The target, a DUF4440 domain-containing protein from Stappiaceae: MSLKDEIAGIGVEFAAALNSKNAAGVAAHYTDDCAVMAPGAPRVDGRSGVQAYWQAAIDAGLANVALNTVEVQDFGDTASEVGTLAGSLGDTALQGKYIVLWRKTGEGWRLHRDIWNFDA

The starting minibinder, 66 residues long: QKKKKKKKKLAKKLAILAFQVYIALAAYIALNGDDDDESEKEKKEELEELRKIFKAIIKEIKKLMQ

Folding the sequences together gives this model.
Amino acid sequence: MSLKDEIAGIGVEFAAALNSKNAAGVAAHYTDDCAVMAPGAPRVDGRSGVQAYWQAAIDAGLANVALNTVEVQDFGDTASEVGTLAGSLGDTALQGKYIVLWRKTGEGWRLHRDIWNFDA
Amino acid sequence: QKKKKKKKKLAKKLAILAFQVYIALAAYIALNGDDDDESEKEKKEELEELRKIFKAIIKEIKKLMQ
Repeated sequence: MSLKDEIAGIGVEFAAALNSKNAAGVAAHYTDDCAVMAPGAPRVDGRSGVQAYWQAAIDAGLANVALNTVEVQDFGDTASEVGTLAGSLGDTALQGKYIVLWRKTGEGWRLHRDIWNFDA
Repeated sequence: QKKKKKKKKLAKKLAILAFQVYIALAAYIALNGDDDDESEKEKKEELEELRKIFKAIIKEIKKLMQ
């Protein structure tokens, strides 16, 4: 199994946790010292902050999230991923793209730096 | 018909921007303040007010699609 396939599989688990409204489960995919950089917002540091961010997104009606890995580059214990995202907020369809820097930990690959924005 | 289609595209852009702002503010409220019972009650009240404002904004944006 390629690194791209491995990372894409974690993306499916991440989206499944998010679509199950499990913000803690989503946050568990990140490193302890992670950061997310949401569009139009200051960066959020650490798993607890990231969990609060995703809980707020769930509460606002984020649903039907699908992530698609476009490319992965292997840098050893770090990998970069470029992907696209889809989802919904009520009746509003969301499309966008992201870059994630992944970190290989003793427990597997975790999201370390996560930035995204929307196409529209 | 062409004018209506352009309005729907603008309304979608506005809804996405409102979503971004709402989530950021909700996360900020959840993460700031003390951890005592009074602060948690204040956070809940602020989040409920924010939610009401967000729903009203989305409702107004949806009128642009009509």

The target's site is largely nonpolar. A helical stretch presents Gly49, Ala52, Tyr53, Ala56, Ala57 and Ala60, and nearby strands contribute Leu89, Thr92, Leu94 and Phe118. Binder helix 1 lies across both, while helix 2 forms a salt bridge to target Asp91. All structures and binding effects here are computed, not measured.

## Design 1: I16L/F54A

Binder Ile16 rests against target Thr92, Leu94 and Phe118, while Phe54 grazes target Ala60. Our calculations indicate that I16L/F54A strongly disfavors complex formation, so the starting design remains the current lead. No reliable bound structure emerges. Altered branching at 16 or the loss of a ring that may support the binder's fold could be responsible.

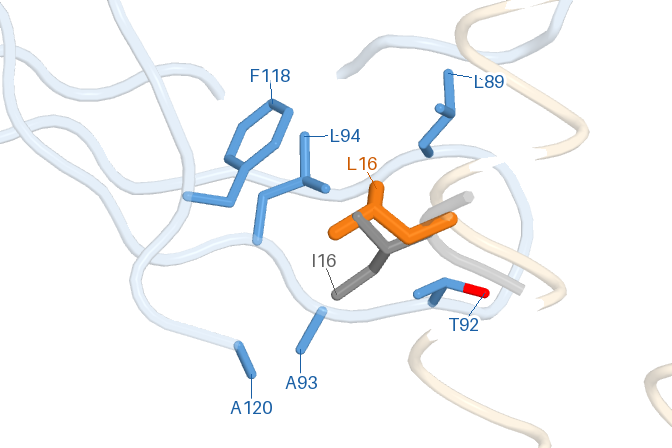
I16L (old side chain gray, new orange) beside target Thr92, Leu94 and Phe118 (blue). Only one of the repeated predictions is pictured each time, with dashes for its possible hydrogen bonds; the text counts only contacts that most of the models share.

## Design 2: I23V/A27V

Binder Ile23 contacts target Tyr53, Ala56, Ala57 and Ala60, and Ala27 meets the same tyrosine. Predicted affinity increases, and this design becomes the current lead. Both valines touch target Tyr53, and Val23 releases target Ala60. Binder Phe19 gains target Ala57 and Phe118, and binder Ala15 gains target Thr92. Redistributing bulk may seat the helix more snugly.

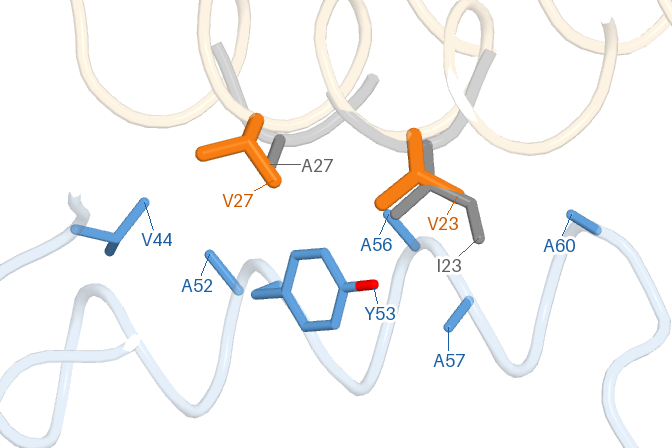
I23V/A27V beside target Tyr53, Ala56 and Ala57.

## Design 3: K12R/K13L

In the current lead, Lys12 hydrogen-bonds to target Gln95, and Lys13 brushes target Ala120. The variant is predicted to bind about as well and is set aside. Arg12 meets target Thr92 and hydrogen-bonds to the backbone of target Ala120, a residue Leu13 also contacts. These gains may merely replace the lost bond.

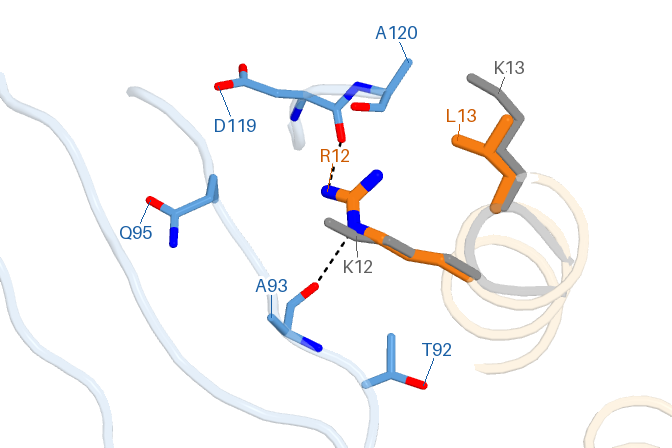
K12R/K13L near target Thr92, Gln95 and Ala120.

## Design 4: V23T/D36P

Binder Val23 lies against target Tyr53, Ala56 and Ala57, whereas Asp36, in a binder loop, has no lasting target contact. The mutations leave computed affinity about as it is and are not kept. Threonine retains valine's partners, probably through its similar shape, although binder Phe19 loses target Leu62 and binder Leu31 loses target Gly49.

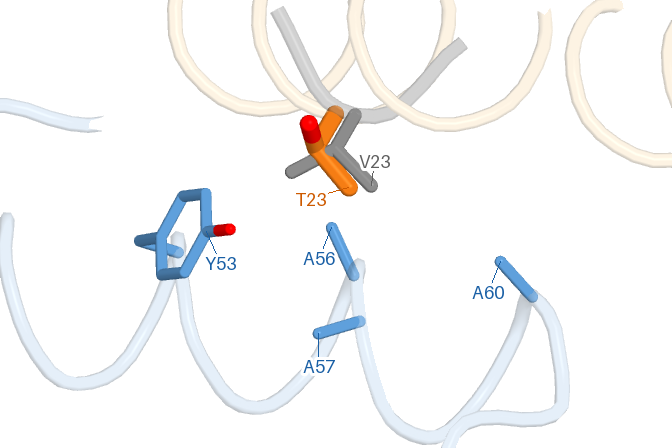
V23T beside target Tyr53, Ala56 and Ala57.

## Design 5: K55L

Lys55, on binder helix 2, has no regular target partner. K55L against the current lead is a predicted tie, so lysine stays. Leucine finds no partner either, and binder Ala15 and Arg51 lose their packing without evident cost.

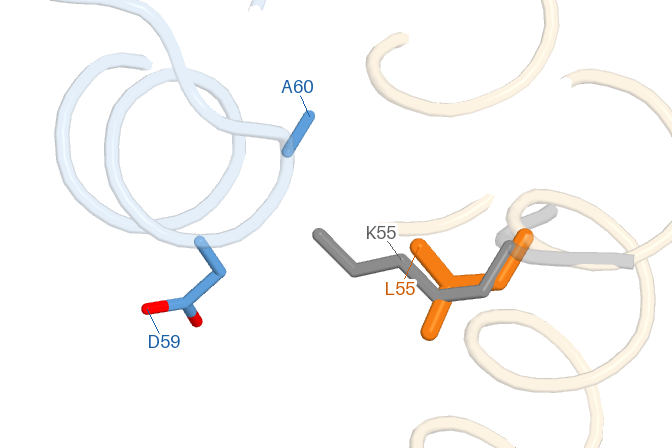
K55L near target Asp59 and Ala60.

## Design 6: V23K/A26V/V27T/R51T

Binder Val23 and Val27 meet target Tyr53, Ala26 skims target Ala56, and Arg51 forms a salt bridge with target Asp59. This variant is expected to bind far worse and is discarded. It cannot be placed confidently on the target. Burying a charge at 23 is a plausible cause, though the other mutations may contribute.

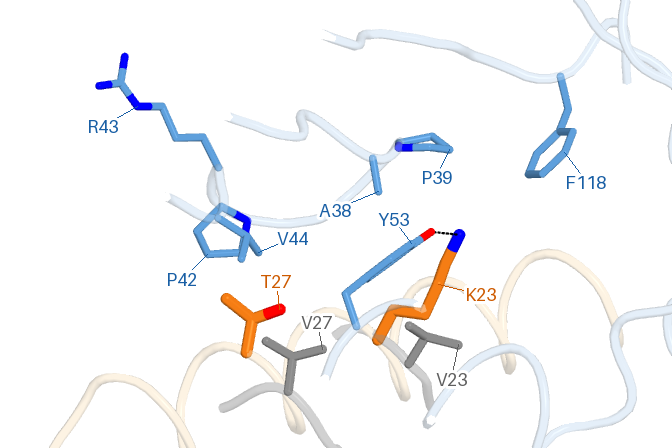
V23K/V27T with target Pro39, Val44, Tyr53 and Phe118.

## Design 7: K62P

Binder Lys62 pairs with target Asp91. Our calculations indicate that K62P is roughly neutral toward complex formation, and it is not adopted. The salt bridge disappears, suggesting that it adds little. Proline, usually a helix breaker, may be tolerated this near the chain's end.

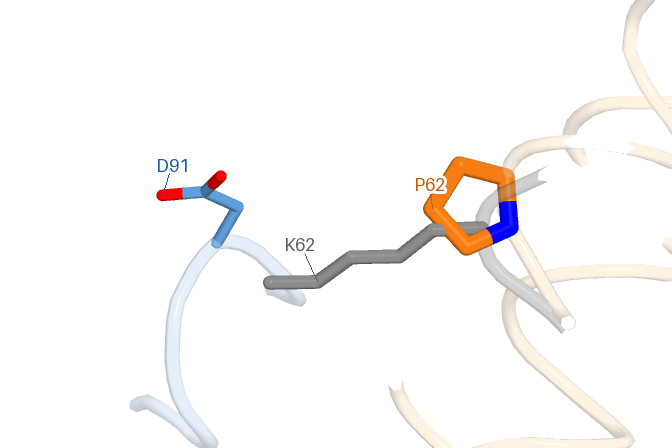
K62P near target Asp91.

## Design 8: K13Y/I16V/A30L/R51L

Binder Ile16 contacts target Leu94 and Phe118, and Arg51 pairs with target Asp59. Binder Lys13 and Ala30 just reach target Ala120 and Ala52, respectively. Modelled affinity decreases, and the current lead stands. Tyr13 and Leu30 firm up those light contacts and Val16 keeps its partners, but Leu51 forfeits the salt bridge. That loss, or reduced bulk at 16, may outweigh the gains.

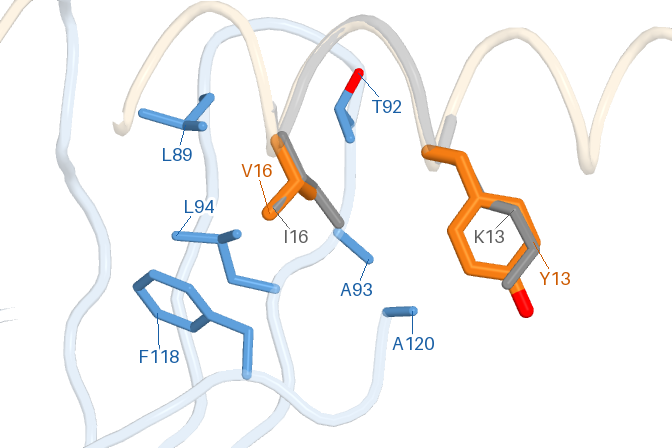
K13Y/I16V beside target Leu94, Phe118 and Ala120.

## Design 9: V27L

Binder Val27 sits against target Tyr53. The V27L variant is predicted to bind worse, so valine stays. Leucine additionally reaches target Val44 and Ala52, yet binder Ala15 and Arg51 lose packing. Similar losses cost little in design 5, so the likelier problem is a side chain too long to fit comfortably.

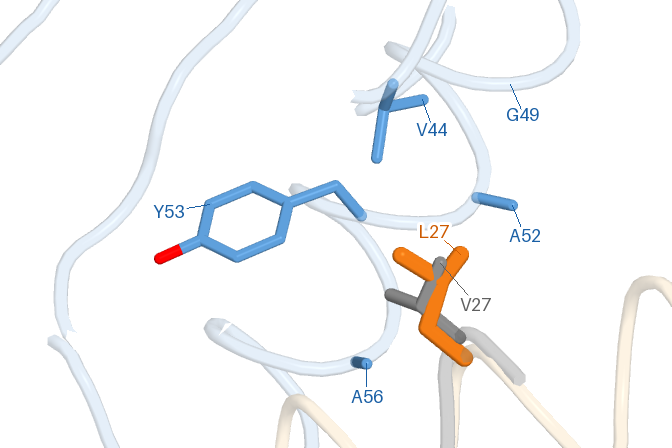
V27L among target Val44, Ala52 and Tyr53.

## Design 10: F19R/R51K

Binder Phe19 nestles among target Ala57, Ala60, Leu62, Leu89 and Phe118, while Arg51 pairs with target Asp59. The mutations greatly weaken predicted affinity and are dropped. No dependable complex is found. Lysine preserves the charge at 51, so suspicion falls mainly on placing arginine in a hydrophobic pocket.

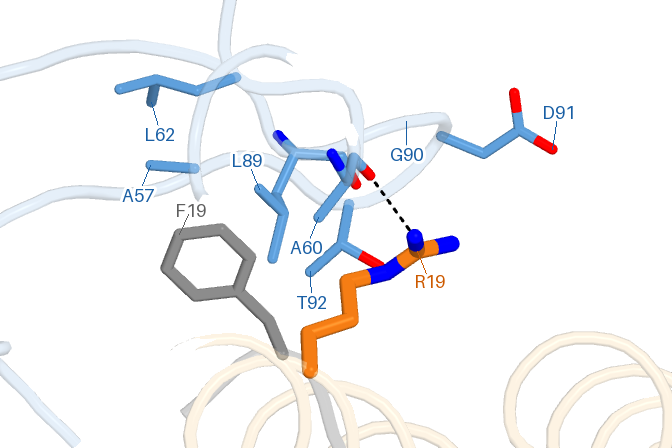
F19R near target Ala57, Ala60, Leu62 and Leu89.

## Design 11: V23I/L31F/R51G/F54N

Binder Val23, Leu31, Arg51 and Phe54 line the target's helical stretch, touching Tyr53, Gly49, Asp59 and Ala60, respectively. The computed advantage goes to the current lead by a wide margin. The variant's placement is uncertain, so contacts offer no explanation. Glycine and asparagine, both poor helix formers, may destabilize helix 2.

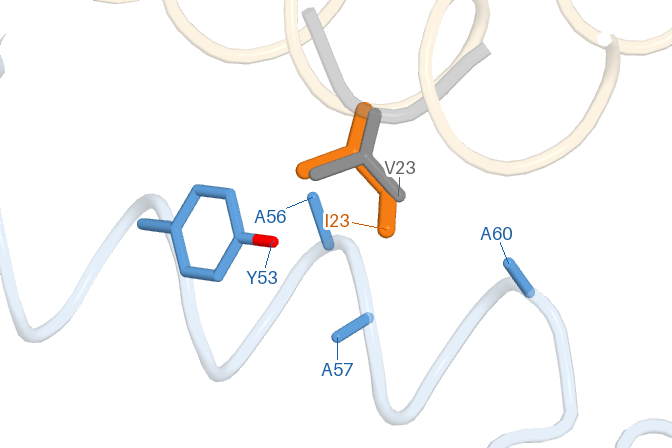
V23I beside target Tyr53, Ala56, Ala57 and Ala60.

## Design 12: K12L/V27M/A30V/R51H

Binder Lys12 and Arg51 make polar links to target Gln95 and Asp59, Val27 meets target Tyr53, and Ala30 grazes target Ala52. This variant is expected to bind worse and is not retained. Both polar links vanish, Leu12 meets target Ala120, and Val30 remains peripheral. Met27 spreads to target Val44 and Ala52 as leucine did, again suggesting crowding.

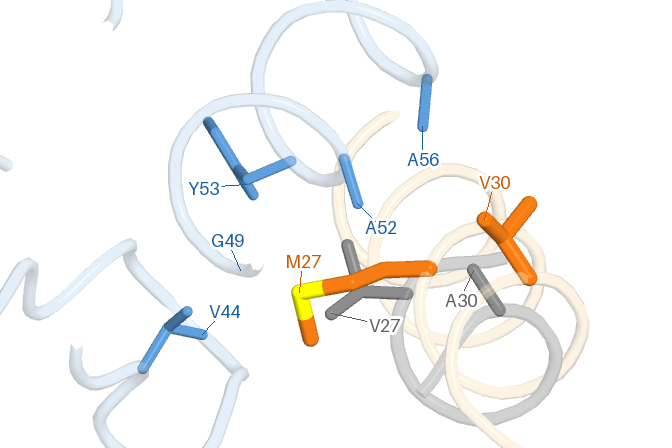
V27M/A30V near target Val44, Ala52 and Tyr53.

## Design 13: F19Y/L31M/R51K/F54L

Binder Phe19 fills its pocket, while Leu31, Arg51 and Phe54 contact target Gly49, Asp59 and Ala60, respectively. Our calculations indicate that these mutations disfavor complex formation, so none is kept. Tyr19 loses target Ala57, Leu62 and Phe118, and Lys51 touches target Asp59 without a salt bridge. The pocket may accommodate a hydroxyl poorly, though that mutation is not isolated.

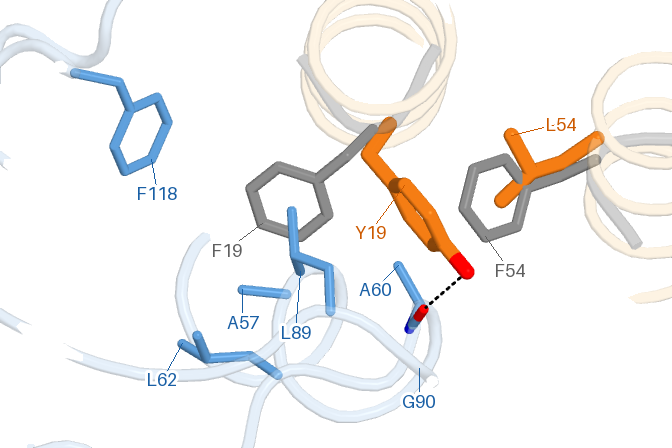
F19Y/F54L with target Ala57, Ala60, Leu62 and Leu89.

## Design 14: Y28N/M65S

Neither Tyr28 on binder helix 1 nor Met65 on helix 2 consistently touches the target. Predicted affinity increases, making this design the current lead. The new residues also lie off the interface, and binder Ala15 and Arg51 lose packing, so contacts do not explain the gain.

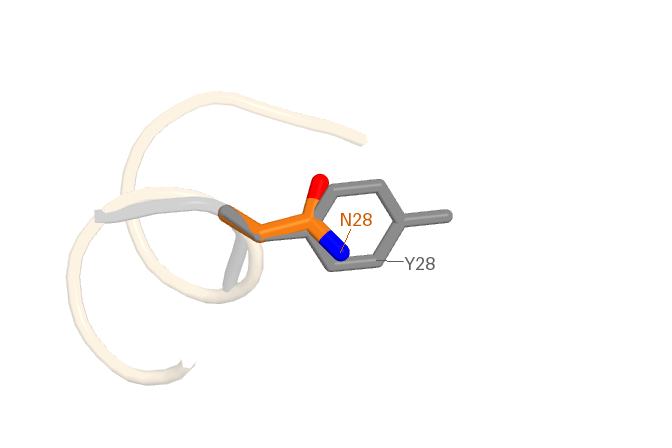
Y28N, with no target residue close enough to draw.

## Design 15: V27L/L31F

Binder Val27 contacts target Tyr53, and Leu31 covers target Gly49 and Ala52. The variant is modelled to bind worse and is set aside. Phe31 keeps the same partners, while Leu27 adds target Ala52. Since V27L alone was unfavorable earlier, excess length at 27 is the likely cause.

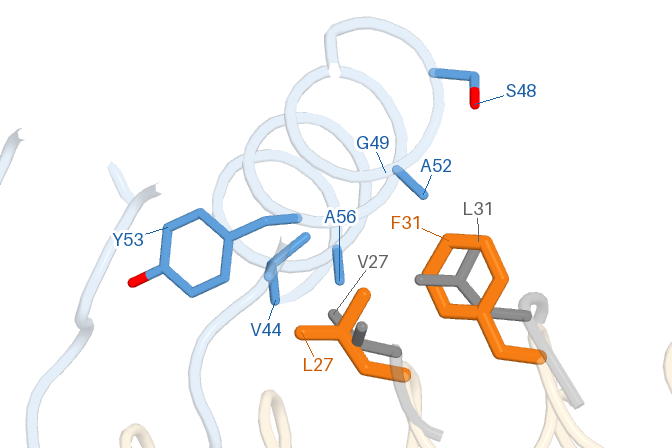
V27L/L31F beside target Gly49, Ala52 and Tyr53.

## Design 16: K55F

Binder Lys55 still lacks a stable target contact. K55F improves predicted affinity and joins the current lead. Phe55 reaches target Ala60, and binder Arg51 gains a hydrogen bond to the backbone of target Asp59. The ring apparently spans a gap that leucine, in an earlier background, did not.

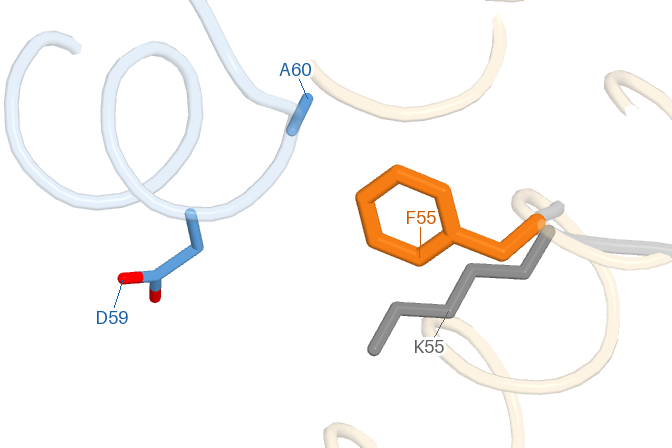
K55F near target Asp59 and Ala60.

## Design 17: Y22S/L31F

Binder Tyr22 leans on target Ala60, and Leu31 on target Gly49 and Ala52. The predicted advantage lies heavily with the current lead. Phe31 preserves its contacts, but Ser22 falls short of the target and binder Arg51 loses its hydrogen bond. Removing the ring at 22 probably matters, although Phe31 appears only in unfavorable designs and may share responsibility.

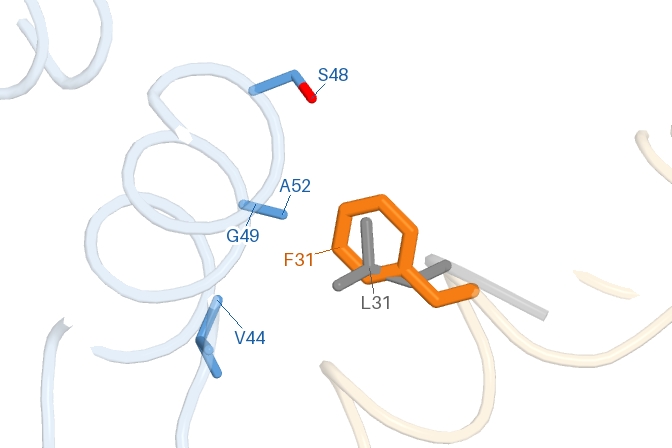
L31F near target Gly49 and Ala52.

## Design 18: E49K/I53E/F54Y/E60K

Of these binder helix 2 residues, only Phe54 steadily touches the target, at Ala60. This variant is expected to bind better and becomes the current lead. Tyr54 keeps that packing and adds a hydrogen bond to the same alanine's backbone. This could explain the gain, though the charge changes off the interface may also help.

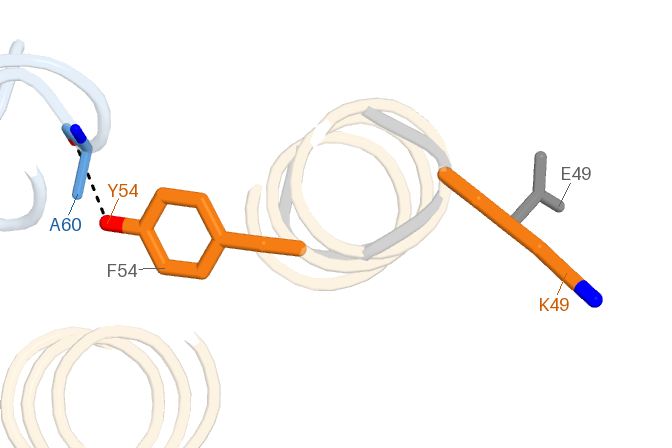
E49K/F54Y with target Ala60.

## Design 19: Q1N/A15R/V23I/L31N

In the current lead, Gln1 has no steady target partner, Ala15 touches target Thr92, and Val23 and Leu31 rest on the target's helical stretch. Our calculations indicate that the mutations disfavor complex formation, and they are dropped. Arg15 adds target Leu89 and Ile23 keeps valine's partners, but Asn31 disengages and binder Ala24 loses target Ala41. Lost nonpolar cover at 31 or extra bulk at 23 may be responsible.

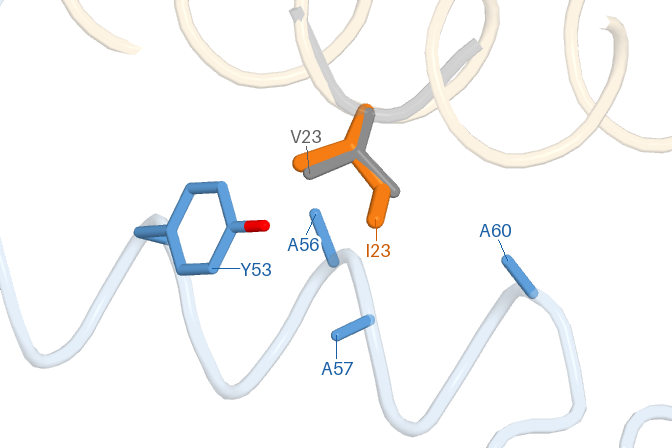
V23I with target Tyr53, Ala56 and Ala57.

## The final design

The best overall is design 18: QKKKKKKKKLAKKLAILAFQVYVALAVNIALNGDDDDESEKEKKEELEKLRKEYFAIIKKIKKLSQ

It carries I23V/A27V, Y28N/M65S, K55F and E49K/I53E/F54Y/E60K. Its interface is confidently modelled, and it is predicted to bind far better than the starting design.

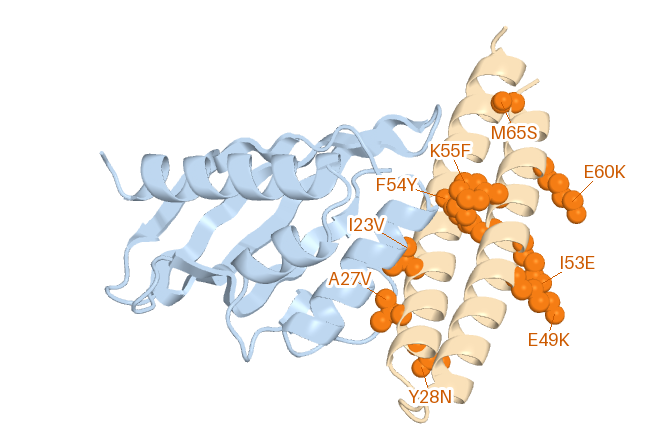
The final complex, target pale blue and binder pale orange, with side chains that differ from the start as orange spheres.

The predictions favor a closely fitted, mostly nonpolar face on binder helix 1. Ile16 lies on target Leu94 and Phe118, Phe19 fills the pocket between helix and strands, and Leu31 covers target Gly49 and Ala52. Binder Gln20, never varied, contacts target Pro39 and Phe118. Compact, branched side chains suit positions 23 and 27 beside target Tyr53: valine at both, with threonine tolerated at 23.

Around target Ala60, the predictions favor aromatic binder residues at 22, 54 and 55, with Tyr54 and Arg51 hydrogen-bonding to the target backbone. The salt bridge from binder Lys62 appears dispensable. They argue against a longer side chain at 27 and, less certainly because the mutations came in groups, against charge at 19 or 23 and small side chains at 22 or 54.